# Nanobody design against an FeS cluster biogenesis protein

The target was an FeS cluster biogenesis domain-containing protein from Domibacillus.

Target sequence: MKIELTLSARQQLLGWPVTESQVPRIDANLSGGCSLSVHFSLVLDEPRRNDTVIDCGDGVSLYIDRFTDRYMEEETVVDYTDEDGFIFKNSFGSSCTV

Starting nanobody, numbered sequentially along the chain: EVQLLESGGGEVQPGGSLRLSCAASGFTISDTGMSWYRQAPGKQREWVSVITALGKTYYAESVKGRFTISRDNAKNTLYLQMSSLRAEDTAVYYCTSPLPKPSSGTNPEPYWGQGTLVTVKP

The two are predicted to dock like this:
């Protein structure tokens, strides 16, 4: 899995209060009855035992669990805007906002 | 109550220097990252620099080598030392910090100061 951060997303994450017990992680939320929708969000939370740690370079690492990994595309771009917050885009044009 | 109070702005000649301060209250600055942003009249707010919780520093390319971000944890104060100032550095400068919420799985909440004006006279 490859995650690319835009400059604006990286600038936001570099300011986050990251500690050994509070790390930036991508969560996946499923919604919909007959039709499944997946929404990704970036949050500050505790690391979990079986997390995959993705090194995005330049001082930013992102944590994902197996559930999130299952639903994320092979390549994902994370962007940030003041209007929408963090936005998840993939190679097929999908995007999510928080 | 969380507050961020910037000071140290003013008028300066090109090539001059200023040091901006951001006094923080209601939280411990070493527990989080602290950033400087600036906004010139009629322009979008622009990221300038960050010092991470672990003390690493990063800069916008336009200020690299001229500006230095630092903090004094004992005074709970963030600084931006600006040198070799240019006309394009004229802006209101803001400090900001995203603070953790007590509950897990949340987005940190950004707090902003009121800003301090830096004017580089031609």
């Amino acid at each position: 899995m490859k995650i690319e951060l835009t400059l604006s997303a990286r600038q936001q994450l570099l300011g986050w209060p990251v500690t050994e017990s509070q790390v930036p992680r991508i969560d996946a939320n499923l919604s919909g009855g007959c039709s499944l929708s997946v929404h990704f969000s970036l949050v500050l939370d505790e690391p979990r035992r079986n997390d995959t740690v993705i090194d995005c370079g330049d001082g930013v690492s992102l944590y994902i669990d197996r559930f999130t990994d299952r639903y994320m595309e092979e390549e994902t771009v994370v962007d940030y805007t003041d209007e929408d917050g963090f936005i998840f885009k993939n190679s097929f044009g999908s995007s999510c906002t928080v | 109550e969380v507050q961020l109070l910037e000071s140290g702005g003013g008028e300066v000649q090109p090539g001059g220097s200023l040091r901006l301060s951001c006094a923080a209250s209601g939280f411990t600055i070493s527990d989080t990252g602290m950033s400087w942003y600036r906004q010139a009249p009629g322009k979008q707010r622009e990221w300038v620099s960050v010092i991470t919780a672990l003390g690493k520093t990063y800069y916008a390319e336009s200020v690299k080598g001229r500006f230095t971000i630092s903090r004094d944890n004992a005074k709970n104060t963030l600084y931006l030392q600006m040198s070799s100032l240019r006309a394009e550095d004229t802006a209101v400068y803001y400090c900001t910090s995203p603070l953790p919420k007590p509950s897990s799985g949340t987005n940190p909440e950004p707090y902003w100061g009121q800003g301090t004006l830096v004017t580089v006279k031609p």

Every structure and every verdict on binding here came from computation, not from experiment.

(1) The first candidate, p.Thr52Val/p.Pro108Trp, ranked far lower than its parent, the starting design. In the parent, binder Thr52 in CDR2 lay against target Leu14, and binder Pro108 in CDR3 nestled among target Trp16, Pro17 and Leu44. The candidate could not be placed reliably on the target. Tryptophan may have been too bulky for the space proline occupied, although losing the hydroxyl at 52 could also have mattered.

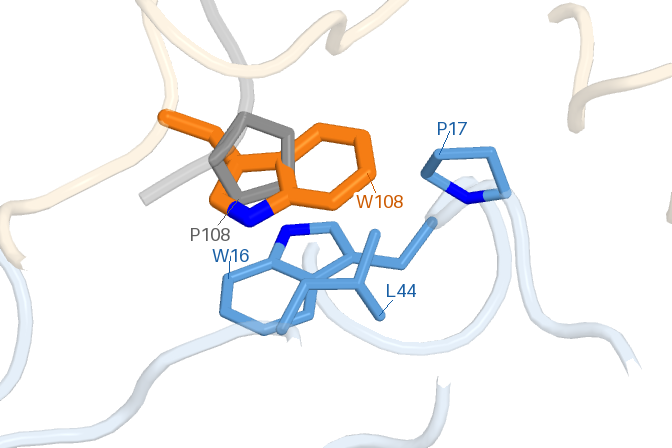
The p.Pro108Trp change laid onto the parent's pose, with the old side chain gray, the new one orange, and target Trp16, Pro17 and Leu44 blue. Throughout, dashed lines are the polar contacts of just the one model drawn; the text follows the consensus of the predictions, so the two can differ.

(2) The pair p.Ala53Leu/p.Pro108Ile gave a predicted gain and became the parent. In CDR2, binder Ala53 had only grazed target Val18, whereas the longer leucine rested on target Pro17. Binder Ile108 stayed against target Trp16 and Leu44. Elsewhere in CDR3, Thr106 gained contact with target Asp45, Pro100 left target Pro17, and Gly105 and Asn107 lost hydrogen bonds to the target backbone. Better hydrophobic packing plausibly outweighed those losses, but neither change could be credited alone.

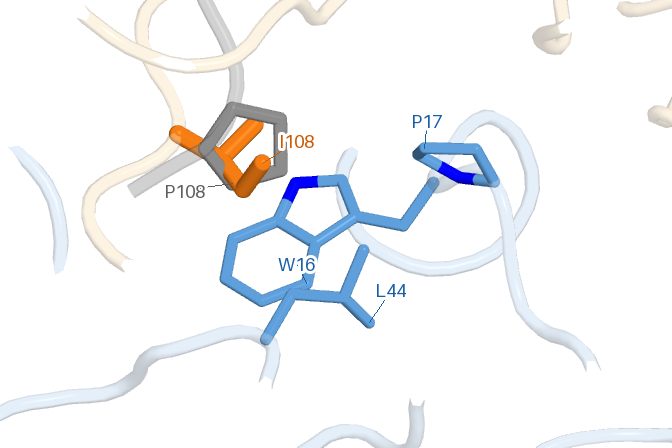
The p.Pro108Ile change beside target Trp16, Pro17 and Leu44.

(3) With p.Leu53Tyr/p.Ile108Val, predicted affinity was far lower. The changes put a large aromatic ring where leucine had met target Pro17 and shortened the side chain facing target Trp16 and Leu44. No trustworthy complex emerged, so disturbed packing at these sites remained only a possible explanation.

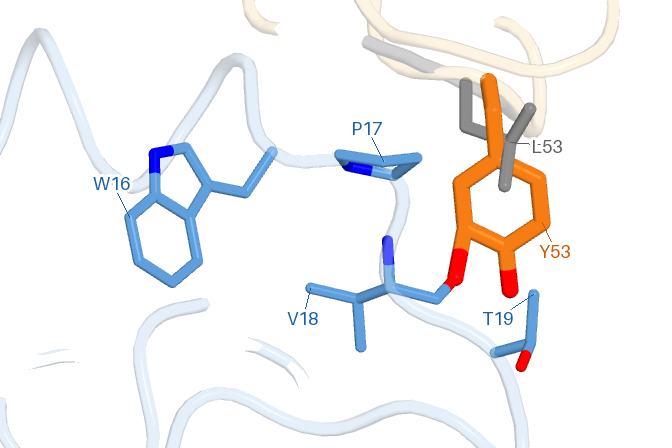
The p.Leu53Tyr change with target Trp16, Pro17, Val18 and Thr19.

(4) Next, p.Thr32Asn/p.Ile108Val was expected to reduce affinity. Binder Thr32 in CDR1 had leaned on target Pro17, while the more polar asparagine only brushed it and target Gly15. Binder Val108 still reached target Trp16 and Leu44, and binder Thr106 picked up target Val43. Looser packing on the proline, or valine's smaller hydrophobic surface, could have accounted for the loss.

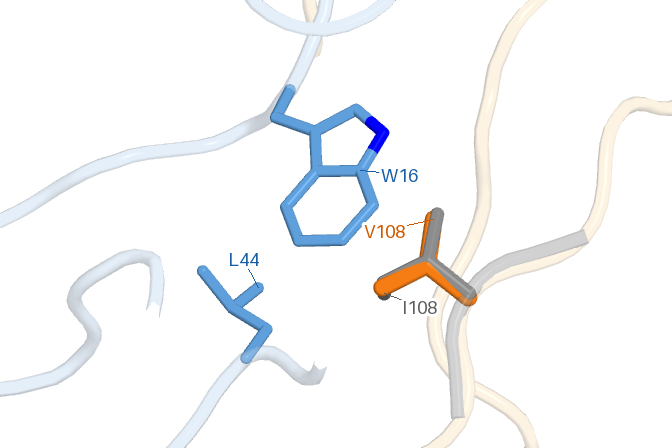
The p.Ile108Val change next to target Trp16 and Leu44.

(5) The candidate p.Thr106Arg/p.Pro110Gln ranked higher and took over as the parent. Binder Arg106 kept threonine's main-chain hydrogen bond with target Leu44, lay along target Val43 and Asp45, and formed salt bridges with target Asp27 and Asp45. A long, positive side chain suited this acidic patch, apparently enough to offset the like charge of nearby target Arg48. Binder position 110 merely traded a faint contact with target Tyr80 for one with target Gln12.

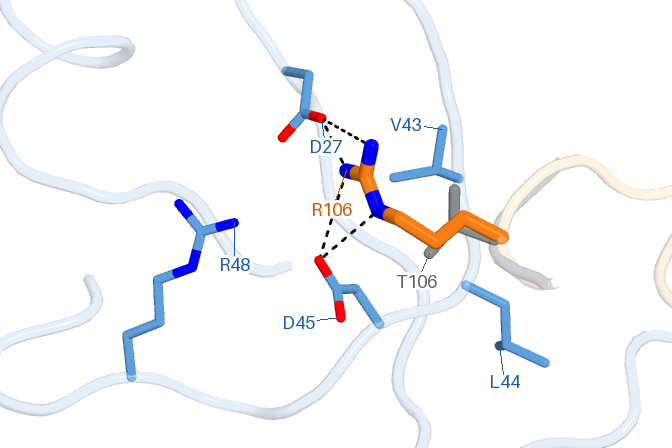
The p.Thr106Arg change among target Asp27, Val43, Leu44, Asp45 and Arg48.

(6) Combining p.Ser104Asp/p.Arg106Thr produced a predicted loss. Neither serine nor aspartate at binder position 104 engaged the target consistently. Threonine at 106 preserved the main-chain bond with target Leu44 but gave up the salt bridges to target Asp27 and Asp45. That was the likeliest cause, though adding negative charge to a loop facing acidic residues may have contributed.

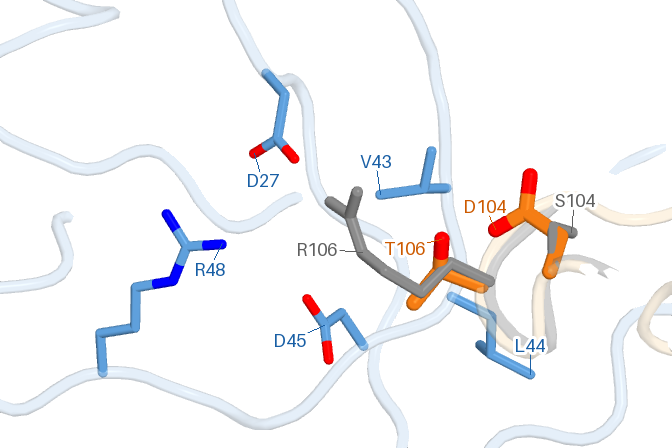
The p.Ser104Asp/p.Arg106Thr changes with target Asp27, Leu44, Asp45 and Arg48.

(7) The triple change p.Gly33Asn/p.Arg106Pro/p.Ile108Val was expected to hurt badly. Its placement was too uncertain to read contacts from. In the parent, binder Gly33 and Arg106 had made main-chain hydrogen bonds with target Gly15 and Leu44, respectively. Proline lacks both a charge and a backbone NH, and asparagine needs room that glycine does not, so either attachment could have suffered, as could packing at 108.

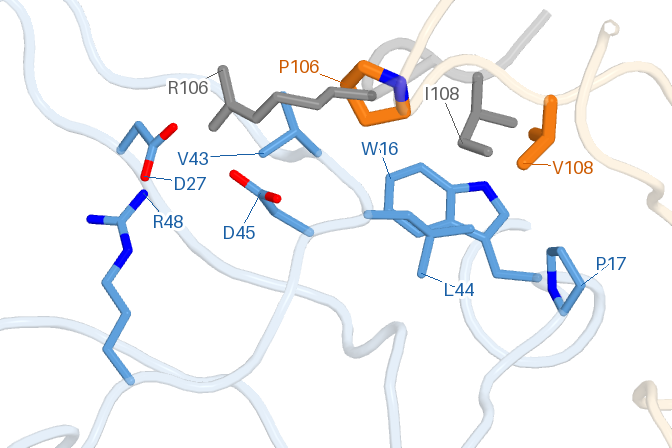
The p.Arg106Pro/p.Ile108Val changes with target Trp16, Pro17, Asp27, Leu44 and Asp45.

(8) For p.Val50Pro/p.Arg106Ala, the predicted loss was large. Binder Val50 in CDR2 had sat against target Leu14, and proline there may have distorted the local backbone. Alanine at 106 could not have replaced arginine's pairing with target Asp27 and Asp45. Without a dependable model of the complex, both explanations remained inferences.

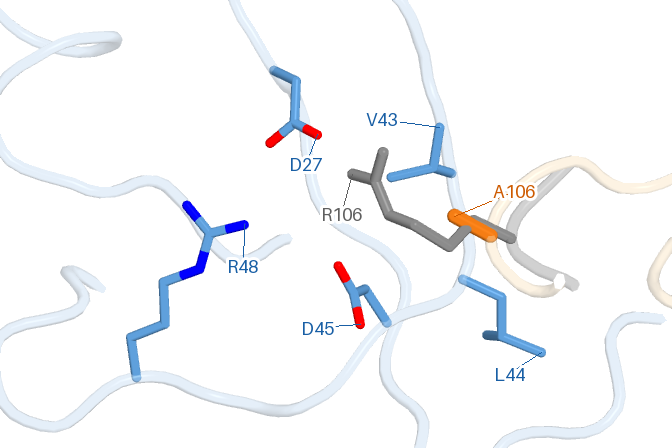
The p.Arg106Ala change near target Asp27, Val43, Leu44, Asp45 and Arg48.

(9) After p.Asp31Ile/p.Tyr58Phe, predicted affinity was essentially unchanged, and the parent was retained. Binder position 31 only skimmed target Pro17, whether charged or hydrophobic. Binder Phe58 covered target Leu14 as tyrosine had and also met target Asp58, while binder Thr32 gained a hydrogen bond to the backbone of target Gly15. These additions brought no net benefit, and the tyrosine hydroxyl appeared dispensable.

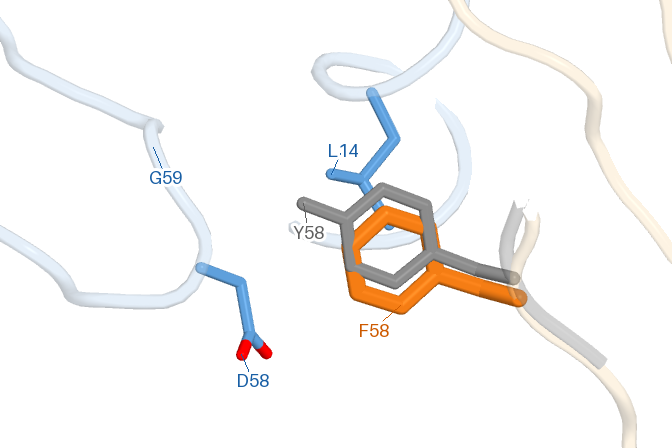
The p.Tyr58Phe change beside target Leu14, Asp58 and Gly59.

(10) The changes p.Thr32Ser/p.Arg106Thr ranked lower. Binder Ser32 remained on target Pro17 and added a hydrogen bond to the backbone of target Gly15. Binder Thr106 again held target Leu44 through the main chain but formed no salt bridges. A second loss with this reversion, alongside a different partner change, strengthened the case for arginine.

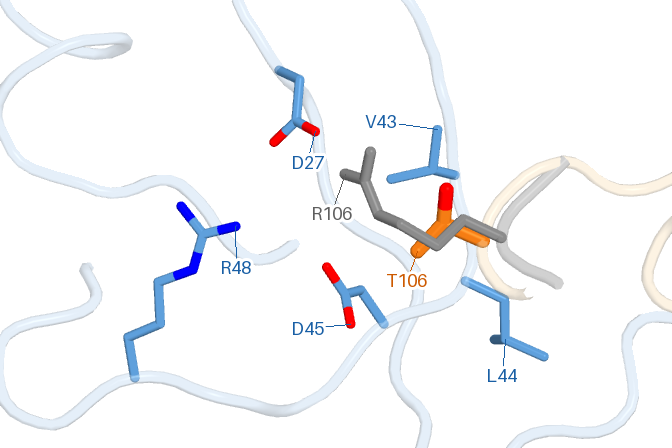
The p.Arg106Thr change with target Asp27, Val43, Leu44, Asp45 and Arg48.

(11) Introducing p.Val50Trp/p.Ile108Val was expected to reduce affinity sharply. In this parent, binder Val50 touched target Leu14, and binder Ile108 spanned target Trp16, Pro17 and Leu44. The candidate yielded no credible bound arrangement. Since Val108 had been compatible with a modelled complex in candidate 4, crowding by tryptophan at 50 was the stronger suspect.

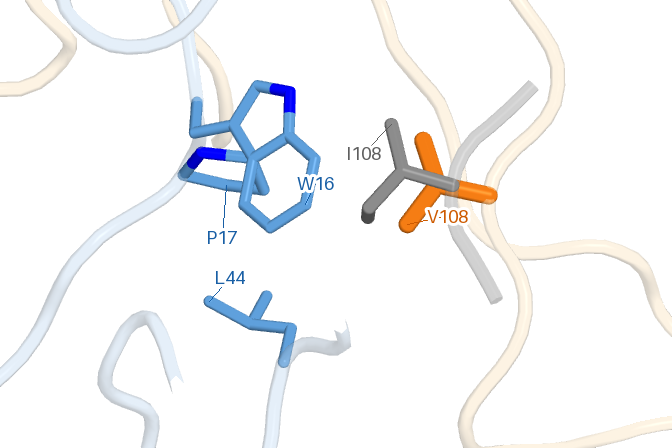
The p.Ile108Val change laid onto the parent's pose, with target Trp16, Pro17 and Leu44.

(12) The pair p.Thr32Val/p.Asn107Gly brought a large predicted loss. Binder Val32 still rested on target Pro17, and binder position 107 lost only a glancing touch on target Val43, so the contacts did not explain the size of the drop. Glycine might have made CDR3 too flexible, or the threonine hydroxyl might have helped organize CDR1.

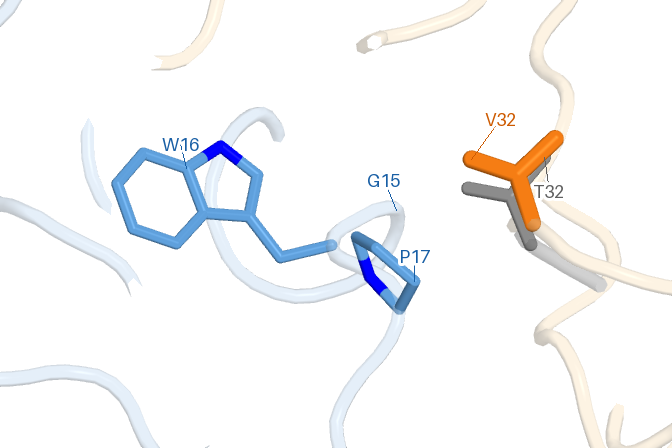
The p.Thr32Val change beside target Gly15, Trp16 and Pro17.

(13) With p.Gly33Arg/p.Gly105Pro, the design ranked far lower. Binder Gly33 had bonded backbone to backbone with target Gly15, at the end of a helix, while binder Gly105 had scarcely met target Leu44. The new complex could not be modelled with confidence. Arginine may have blocked the close approach to the helix, and proline may have forced CDR3 into a different shape.

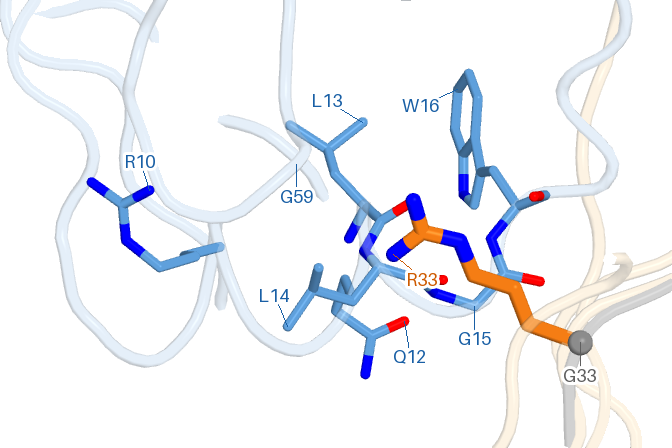
The p.Gly33Arg change laid onto the parent's pose, with target residues including Gln12, Leu14, Gly15 and Trp16.

(14) The triple change p.Leu54Arg/p.Pro98Asn/p.Asn107Phe was expected to enhance affinity, and this candidate became the parent. Binder Asn98 kept proline's packing on target Gly15 and Trp16 and added a hydrogen bond to the Gly15 backbone; unlike proline, asparagine can donate one. Binder Phe107 turned a marginal touch on target Val43 into hydrophobic packing. Binder Arg54 just reached target Glu20, where leucine had made no lasting contact. Hydrogen bonds also appeared from binder Thr32 to the target Gly15 backbone and from binder Gln110 to target Gln12. The gain could not be assigned to any one change.

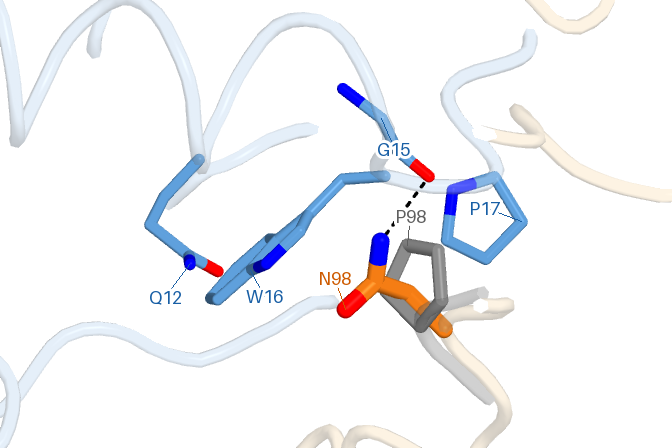
The p.Pro98Asn change among target Gln12, Gly15, Trp16 and Pro17.

(15) Against that parent, p.Leu53Tyr/p.Arg106Thr had lower predicted affinity. Binder Tyr53 stayed on target Pro17 and extended to target Thr19, so the ring first tried in candidate 3 could fit here. Binder Thr106 retained the packing on target Val43 and Asp45 and the main-chain bond with target Leu44, which pointed to the missing salt bridges as the probable cost.

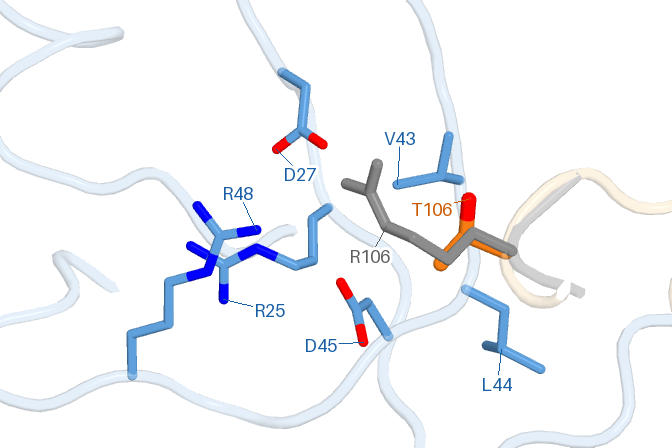
The p.Arg106Thr change with target Arg25, Asp27, Val43, Leu44, Asp45 and Arg48.

(16) The candidate p.Leu53Lys/p.Asn98Pro was expected to hurt. Binder Lys53 maintained contact with target Pro17 and added a hydrogen bond to the backbone of target Val18. Proline at 98 still lay on target Gly15 and Trp16, but its hydrogen bond was gone, as was that between binder Gln110 and target Gln12. This suggested that polar bonds to the helix mattered, although a penalty from lysine could not be excluded.

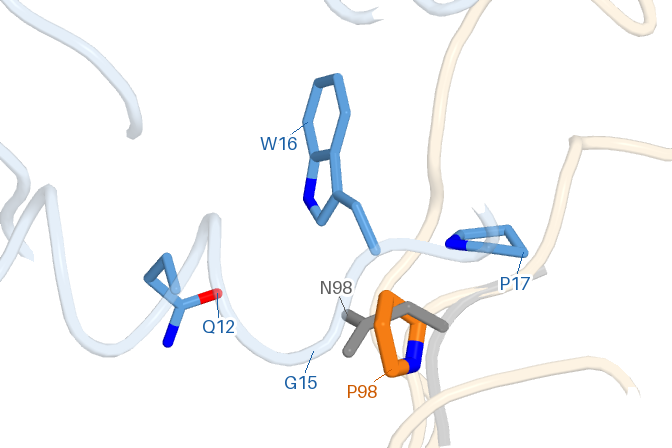
The p.Asn98Pro change beside target Gln12, Gly15, Trp16 and Pro17.

(17) The changes p.Gly33Ser/p.Asn98Val ranked far lower. Binder Ser33 touched target Gly15 without glycine's main-chain bond, and binder Val98 lay on target Trp16 and Pro17 with no bond to Gly15. Binder Thr32 lost its hold on target Gly15 and Pro17, and binder Phe107 came away from target Val43. Even a small side chain at 33 may have pushed the backbones apart, with valine's lack of a polar group compounding the problem.

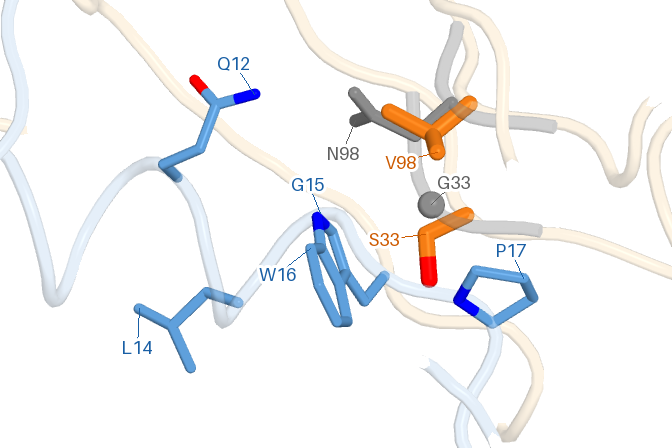
The p.Gly33Ser/p.Asn98Val changes with target Gln12, Leu14, Gly15, Trp16 and Pro17.

The best design overall was candidate 14, which ranked far higher than the start and had a confidently predicted interface. It carried p.Ala53Leu/p.Leu54Arg/p.Pro98Asn/p.Thr106Arg/p.Asn107Phe/p.Pro108Ile/p.Pro110Gln.

Final sequence: EVQLLESGGGEVQPGGSLRLSCAASGFTISDTGMSWYRQAPGKQREWVSVITLRGKTYYAESVKGRFTISRDNAKNTLYLQMSSLRAEDTAVYYCTSNLPKPSSGRFIEQYWGQGTLVTVKP

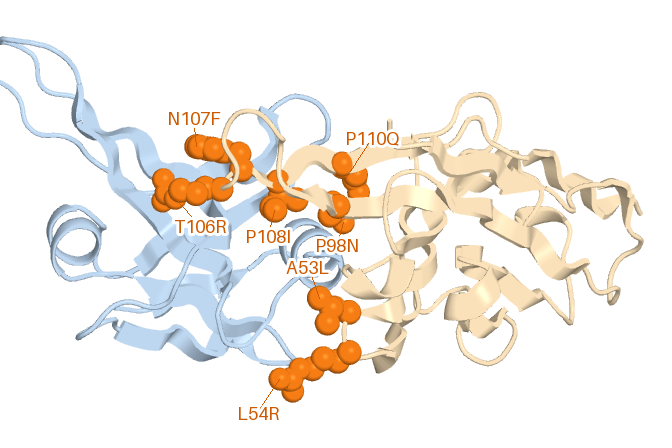
The whole final complex, with the target pale blue, the binder pale orange and the side chains that differ from the start as orange spheres.

The predictions favored a binder that hydrogen-bonded to the backbone of target Gly15, using glycine at 33 and polar side chains at Thr32 and Asn98. They also favored arginine at 106, facing target Asp27 and Asp45 while its main chain paired with target Leu44. Hydrophobic residues supplied the packing: binder Ile108 on target Trp16, Pro17 and Leu44, binder Leu53 on target Pro17, and binder Phe107 on target Val43, with compact Val50 and an aromatic ring at binder position 58 covering target Leu14. Binder Tyr37 and Gln110 bonded to target Gln12, binder Trp47 rested on target Gln11, and binder Arg45 paired with target Asp82.

The predictions disfavored adding a side chain at binder position 33, removing the charge at 106 or the amide at 98, and placing tryptophan at 50 or 108, proline at 50, 105 or 106, glycine at 107 or valine at 108. Because changes always came in groups, each of these preferences was an inference, firmest where it recurred with different partners, as it did for Gly33 and Arg106.